Mutational analysis of a nanobody against a bacterial superfamily II helicase

The target is a bacterial DNA or RNA helicase of superfamily II, possibly a single domain of it, and the binder is a 124-residue nanobody. Every structure and binding outcome here comes from prediction, not from measurement.

Target sequence: MPNDKAFGNVIYSYSRAEAIADGVLVDVTEQAKATGFKLPTVVTDNLYHHYIEPPAGLAGEGQSVTGRLHDLLTLALFAAKRAVNSDRVYFKVAFLMTPGHTETVEVIAHIGPGDSAEPVLTIMLPEDD

Starting nanobody: QVQLVESGGSLVQPGGSLRLSCAASGRTTNVPIMGWFRQAPGKEREFVAAINLVRGTTNYADSAKGRFTLSRDNTKNTVYLQMNSLKPDDTAVYYCAAERMSLANVNPGGKSYWGQGTQVTVSS

Numbering is sequential along each chain and follows no antibody scheme. In the starting design, Ile33, Phe37, Phe47, Ala50 and Ala97 surround target Phe7. CDR2 meets target Tyr12 and Tyr14, and its Arg55 forms salt bridges with target Glu18 and Asp22. CDR3 reaches the target's strands and acidic C-terminus. Each variant is built on the reference, the best design so far.

1. Ala97Phe + Val106Asp alters CDR3, where Ala97 rests against target Phe7 and Val106 against target Tyr14 and Ser15. Carrying both, the binder is predicted to attach far less firmly. No reliable pose emerges. Phenylalanine may crowd the target ring, or aspartate may put charge where a nonpolar group fits better.

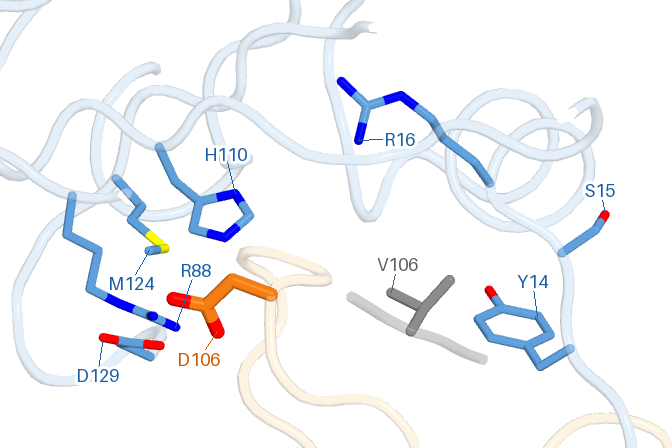
Val106Asp laid onto the earlier pose near target Tyr14 and Ser15, with the old side chain gray, the new one orange and target residues blue. The close-ups each come from a single predicted structure, whose polar contacts are dashed; the text goes by what most predictions agree on, which may be fewer bonds.

2. Gly35Pro + Glu99Tyr changes a CDR1 glycine that grazes target Phe7 and a CDR3 glutamate hydrogen-bonded to the backbone of target Ala6 and Phe7. The variant is computed to underperform the reference badly. Its placement is uncertain. Tyrosine probably cannot reproduce those bonds, and proline may distort the binder's backbone.

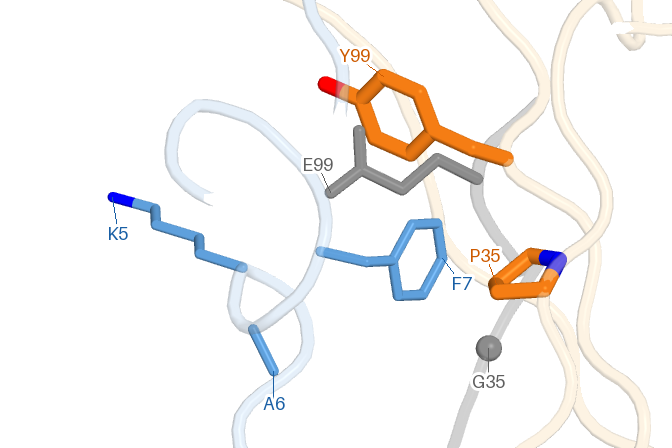
Glu99Tyr and Gly35Pro near target Lys5, Ala6 and Phe7.

3. Val54Tyr + Ala104Ile enlarges Val54, which touches target Tyr14, and Ala104, which sits against target strand residues His110, Thr122 and Met124. In simulations of the complex, this variant is predicted to bind less favorably. It finds no dependable pose, perhaps because one site or both lack room.

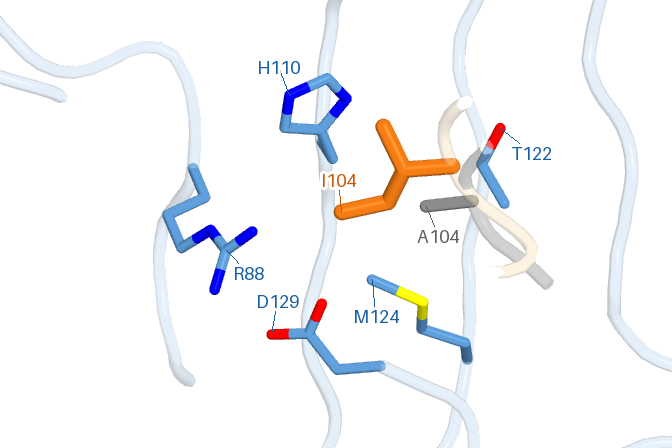
Ala104Ile near target His110, Thr122 and Met124.

4. Pro32Leu + Asn59Glu replaces a CDR1 proline lying against target Tyr12 and a CDR2 asparagine skirting target Ile11. With these engineered in, the target is expected to find the binder a tighter partner, and the variant becomes the reference. Leu32 meets target Tyr14, Val54 moves from that ring to target Asp22 and Val24, and Glu59 stays marginal. Leucine plausibly covers the ring well, though neither mutation is tested alone.

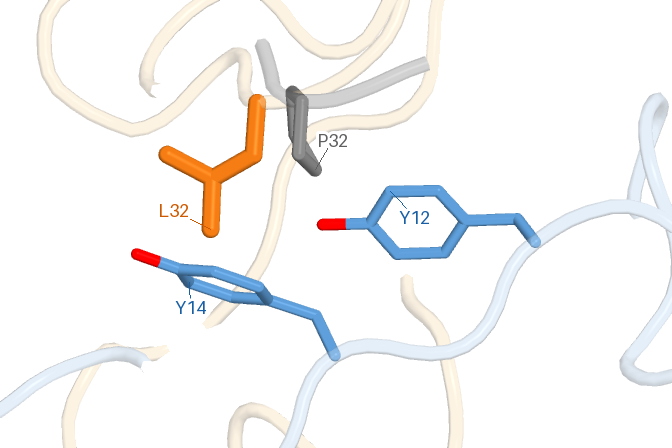
Pro32Leu near target Tyr12 and Tyr14.

5. Gly35Arg + Ala104Ser changes the glycine beside target Phe7 and the alanine against the target's strands. So modified, the binder is predicted to hold less firmly. Ser104 adds a hydrogen bond to target His110, but the pose shifts, separating Ile33 and Ala50 from target Phe7 and Phe37 from target Ala6. The new bond apparently fails to compensate.

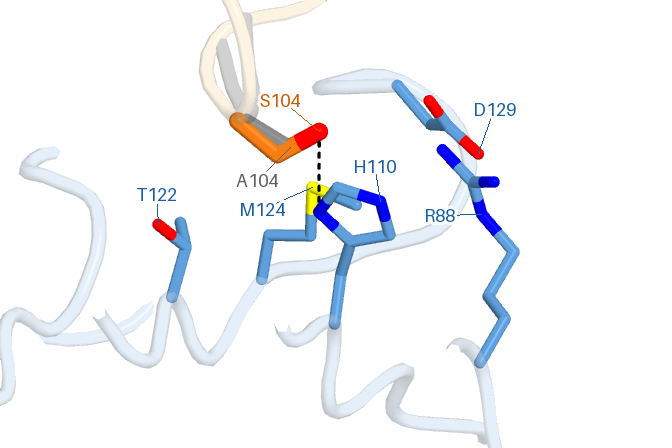
Ala104Ser near target His110, Thr122 and Met124.

6. Asn52Phe + Met101Phe replaces two residues now making only glancing contact, Asn52 with target Tyr12 and Tyr14, and Met101 with target Asp128. Assessed computationally, the variant outperforms the reference and succeeds it. Both new rings meet target Tyr14, and Phe52 also reaches target Ile11. Nearby, Arg27 gains a hydrogen bond to the backbone of target Pro126. Burying more of the hydrophobic loop is a likely benefit, credited to the pair jointly.

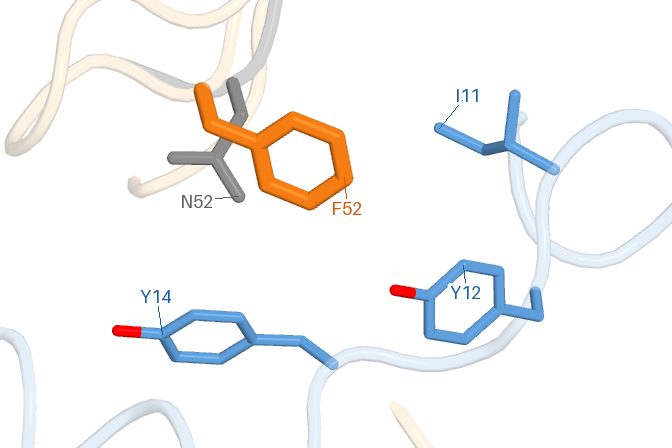
Asn52Phe near target Ile11, Tyr12 and Tyr14.

7. Thr29Ile + Gly35Arg alters CDR1, where Thr29 brushes target Asn46, Glu127 and Asp128, and Gly35 borders target Phe7. The modelled variant is expected to bind less favorably than the reference. Ile29 settles against target Asn46, but the pose moves and hydrogen bonds break between Arg27 and the target Asp129 backbone and between Asn30 and the target Asp128 side chain. This disturbance may explain the decline.

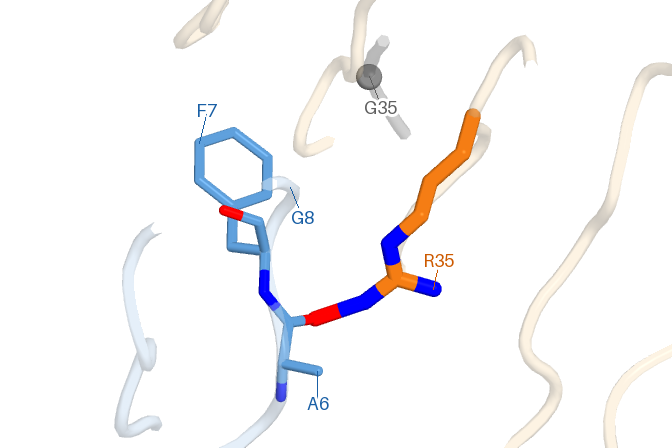
Gly35Arg near target Ala6, Phe7 and Gly8.

8. Leu32Pro + Phe52Trp restores proline where leucine contacts target Tyr14 and Val24, and enlarges the ring against target Ile11 and Tyr14. The target is expected to find this binder a much looser partner. Pro32 no longer reaches target Val24, Trp52 gains no new neighbors, and the same two CDR1 hydrogen bonds disappear. Leucine and phenylalanine seem the better fit.

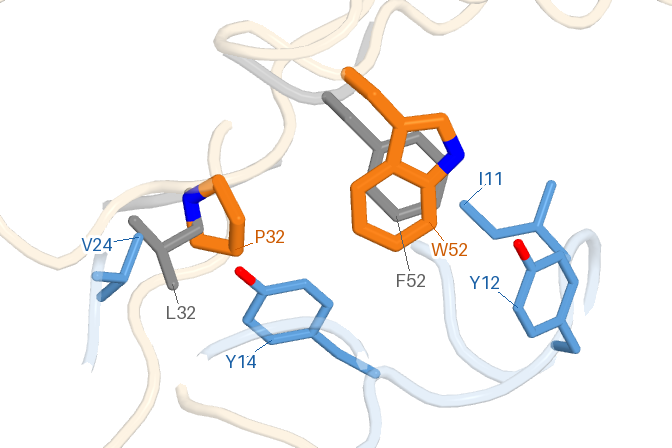
Phe52Trp and Leu32Pro near target Ile11, Tyr14 and Val24.

9. Ala98Val + Asn107Gly changes two CDR3 residues in light contact, Ala98 with target Phe7 and Asn107 with target Ser13, Tyr14, Gly114 and Asp115. With both, the binder is predicted to attach less firmly. Val98 remains peripheral, Gly107 only skims target Tyr14, and Phe101 leaves that ring. Glycine may make CDR3 too flexible.

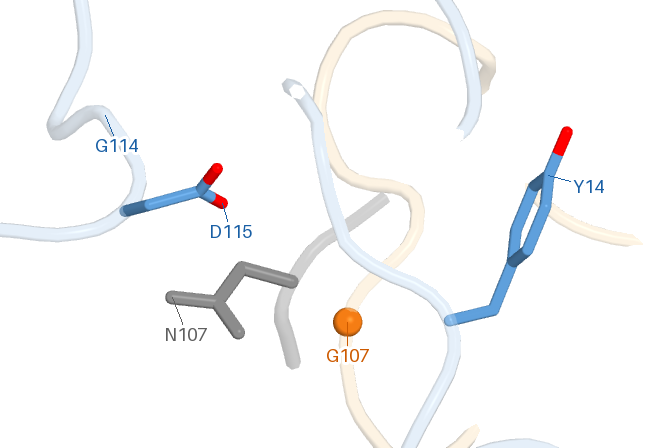
Asn107Gly near target Tyr14, Gly114 and Asp115.

10. Leu103Phe + Ala104Ser alters adjacent CDR3 residues. Leu103 nestles among target Val24, Leu25 and Thr44 and shares a backbone hydrogen bond with target Asp128, while Ala104 contacts target His110 and Met124. By calculation, the variant falls far short of the reference. Phe103 loses the backbone bond, and Ser104 trades target Met124 for hydrogen bonds to target Arg88 and Asp129. Ser102 also releases target Asp129, so the polar gains probably do not repay the disruption.

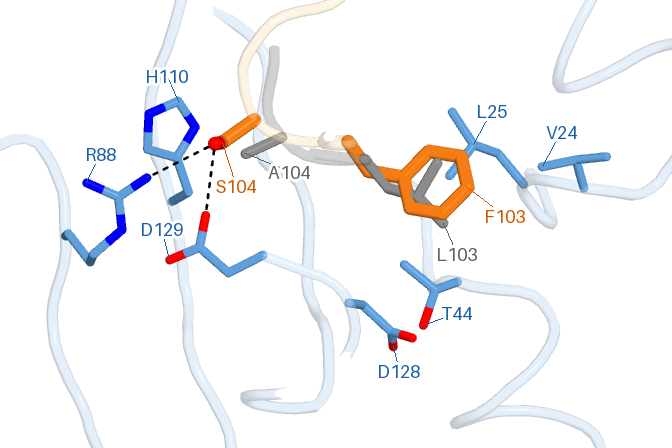
Leu103Phe and Ala104Ser near target Val24, Thr44, Arg88, His110 and Asp129.

11. Gly35Arg + Pro108Lys changes the glycine near target Phe7 and a CDR3 proline whose backbone hydrogen-bonds to target Lys5. In simulations, the variant is predicted to bind more favorably, and it becomes the reference. Both new side chains touch the target only lightly. The pose shifts, loosening contacts at target Ala6 and Phe7, while Asn107 bonds to target Asp115 and Ala104 regains target Thr122. Since Gly35Arg also appears in two losing variants, removing proline may be what lets CDR3 resettle, but that mutation is not isolated.

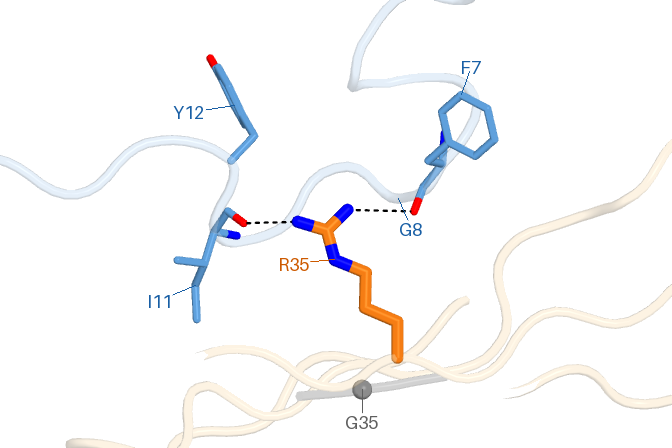
Gly35Arg near target Phe7, Gly8 and Tyr12.

12. Leu103Phe + Asn105Arg replaces the leucine against target Val24, Thr44 and Asp128, and an asparagine at the edge of target Arg88 and His110. The target is expected to find this an essentially unchanged partner, so the reference stays. Phe103 again lacks the backbone bond but adds target Tyr14 and Leu25, while Arg105 makes no lasting contact. Phenylalanine thus seems tolerable here, suggesting that serine or the combination caused variant 10's decline.

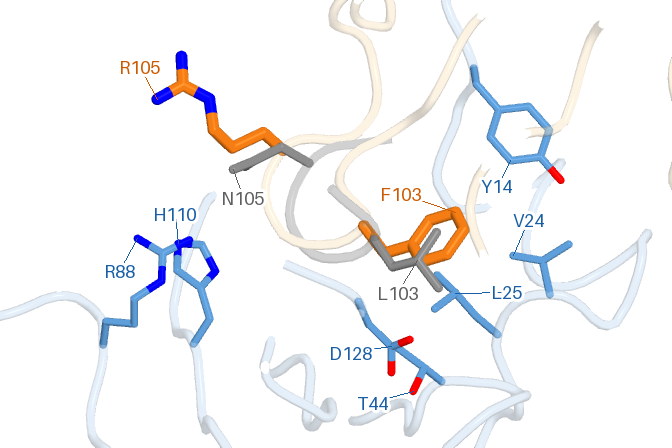
Leu103Phe and Asn105Arg near target Tyr14, Val24, Leu25, Arg88 and His110.

13. Thr29Pro + Arg55Tyr removes a threonine resting on target Glu127 and the arginine paired with target Asp22. Bearing these, the binder is predicted to attach far less firmly. No trustworthy pose results. Tyrosine cannot supply the salt bridge, and proline may also reshape CDR1.

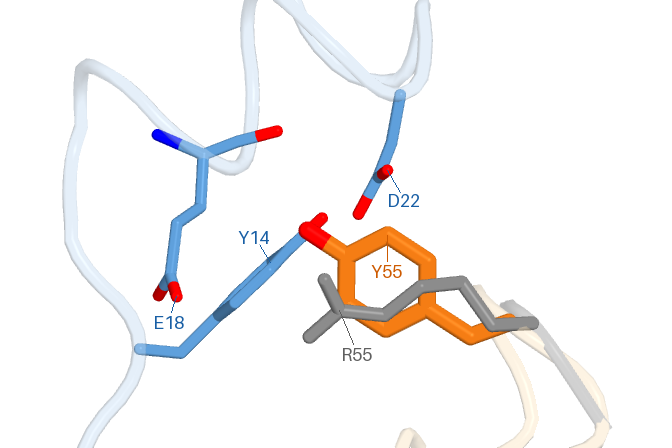
Arg55Tyr laid onto the earlier pose near target Tyr14, Glu18 and Asp22.

14. Thr57Asp + Ala104Val changes a CDR2 threonine with no persistent target contact and the alanine against target His110, Thr122 and Met124. The variant is computed to underperform the reference. Val104 keeps all three neighbors, while Asp57 and Phe52 meet target Phe7 and Phe47 leaves it. Charge beside that ring, or extra bulk at 104, may be unfavorable.

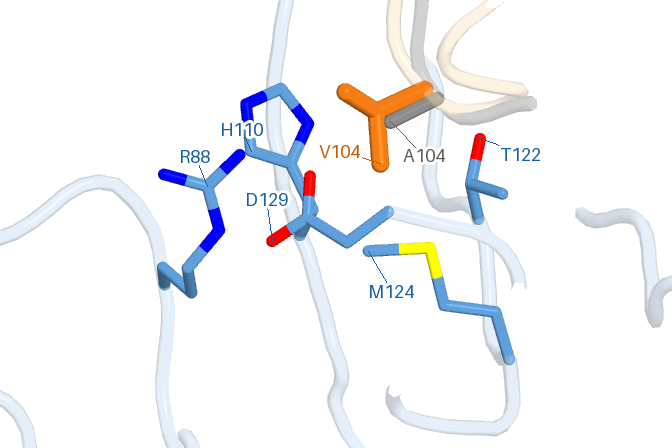
Ala104Val near target His110, Thr122 and Met124.

15. Thr29Gly + Arg35Trp replaces the threonine against target Glu127 and the arginine fringing target Phe7, Gly8 and Tyr12. In the simulated complex, the variant is computed to bind less favorably. Trp35 reaches target Phe7, but Gly29 loses contact and Asn30 bonds to the backbone of target Asp128 instead of its side chain. A looser CDR1 may outweigh the added aromatic contact.

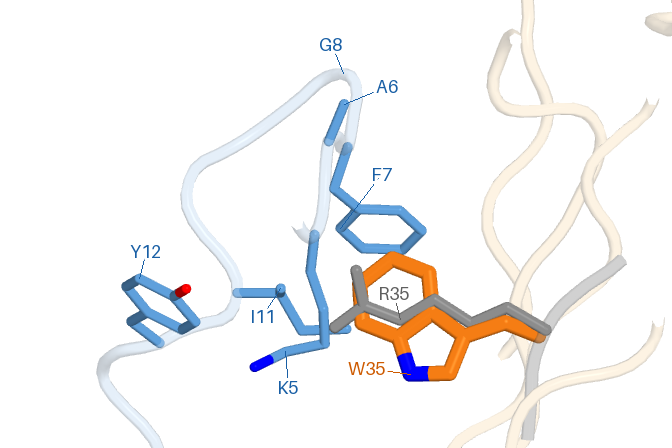
Arg35Trp near target Phe7, Gly8 and Tyr12.

The best design is variant 11, which carries Pro32Leu + Gly35Arg + Asn52Phe + Asn59Glu + Met101Phe + Pro108Lys. It is predicted to bind far better than the starting design, with a confidently modelled interface.

Final nanobody: QVQLVESGGSLVQPGGSLRLSCAASGRTTNVLIMRWFRQAPGKEREFVAAIFLVRGTTEYADSAKGRFTLSRDNTKNTVYLQMNSLKPDDTAVYYCAAERFSLANVNKGGKSYWGQGTQVTVSS

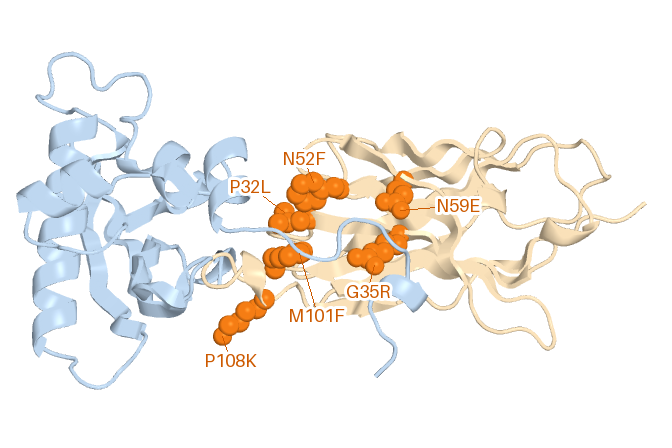
The final complex, with the target pale blue, the binder pale orange and side chains that differ from the start as orange spheres.

The predictions favor hydrophobic cover for target Ile11, Tyr14 and Val24, supplied by Leu32, Ile33, Phe52, Val54, Leu103 and Val106, with Phe47 against target Phe7. The target's acidic residues call for cationic or polar partners: Arg55 for Asp22, Asn107 for Asp115, and Arg27, Asn30, Arg100 and Ser102 for the side chains and backbone of the C-terminus. Against the target's strands, small nonpolar Ala104 is preferred, and every variant replacing it fares worse, as does every variant replacing Thr29. Because mutations come in pairs, individual blame is uncertain, but the predictions discourage bulk at 97 and 104, aspartate at 57 and 106, proline at 32 and 35, glycine at 107, and loss of Arg55 or Glu99.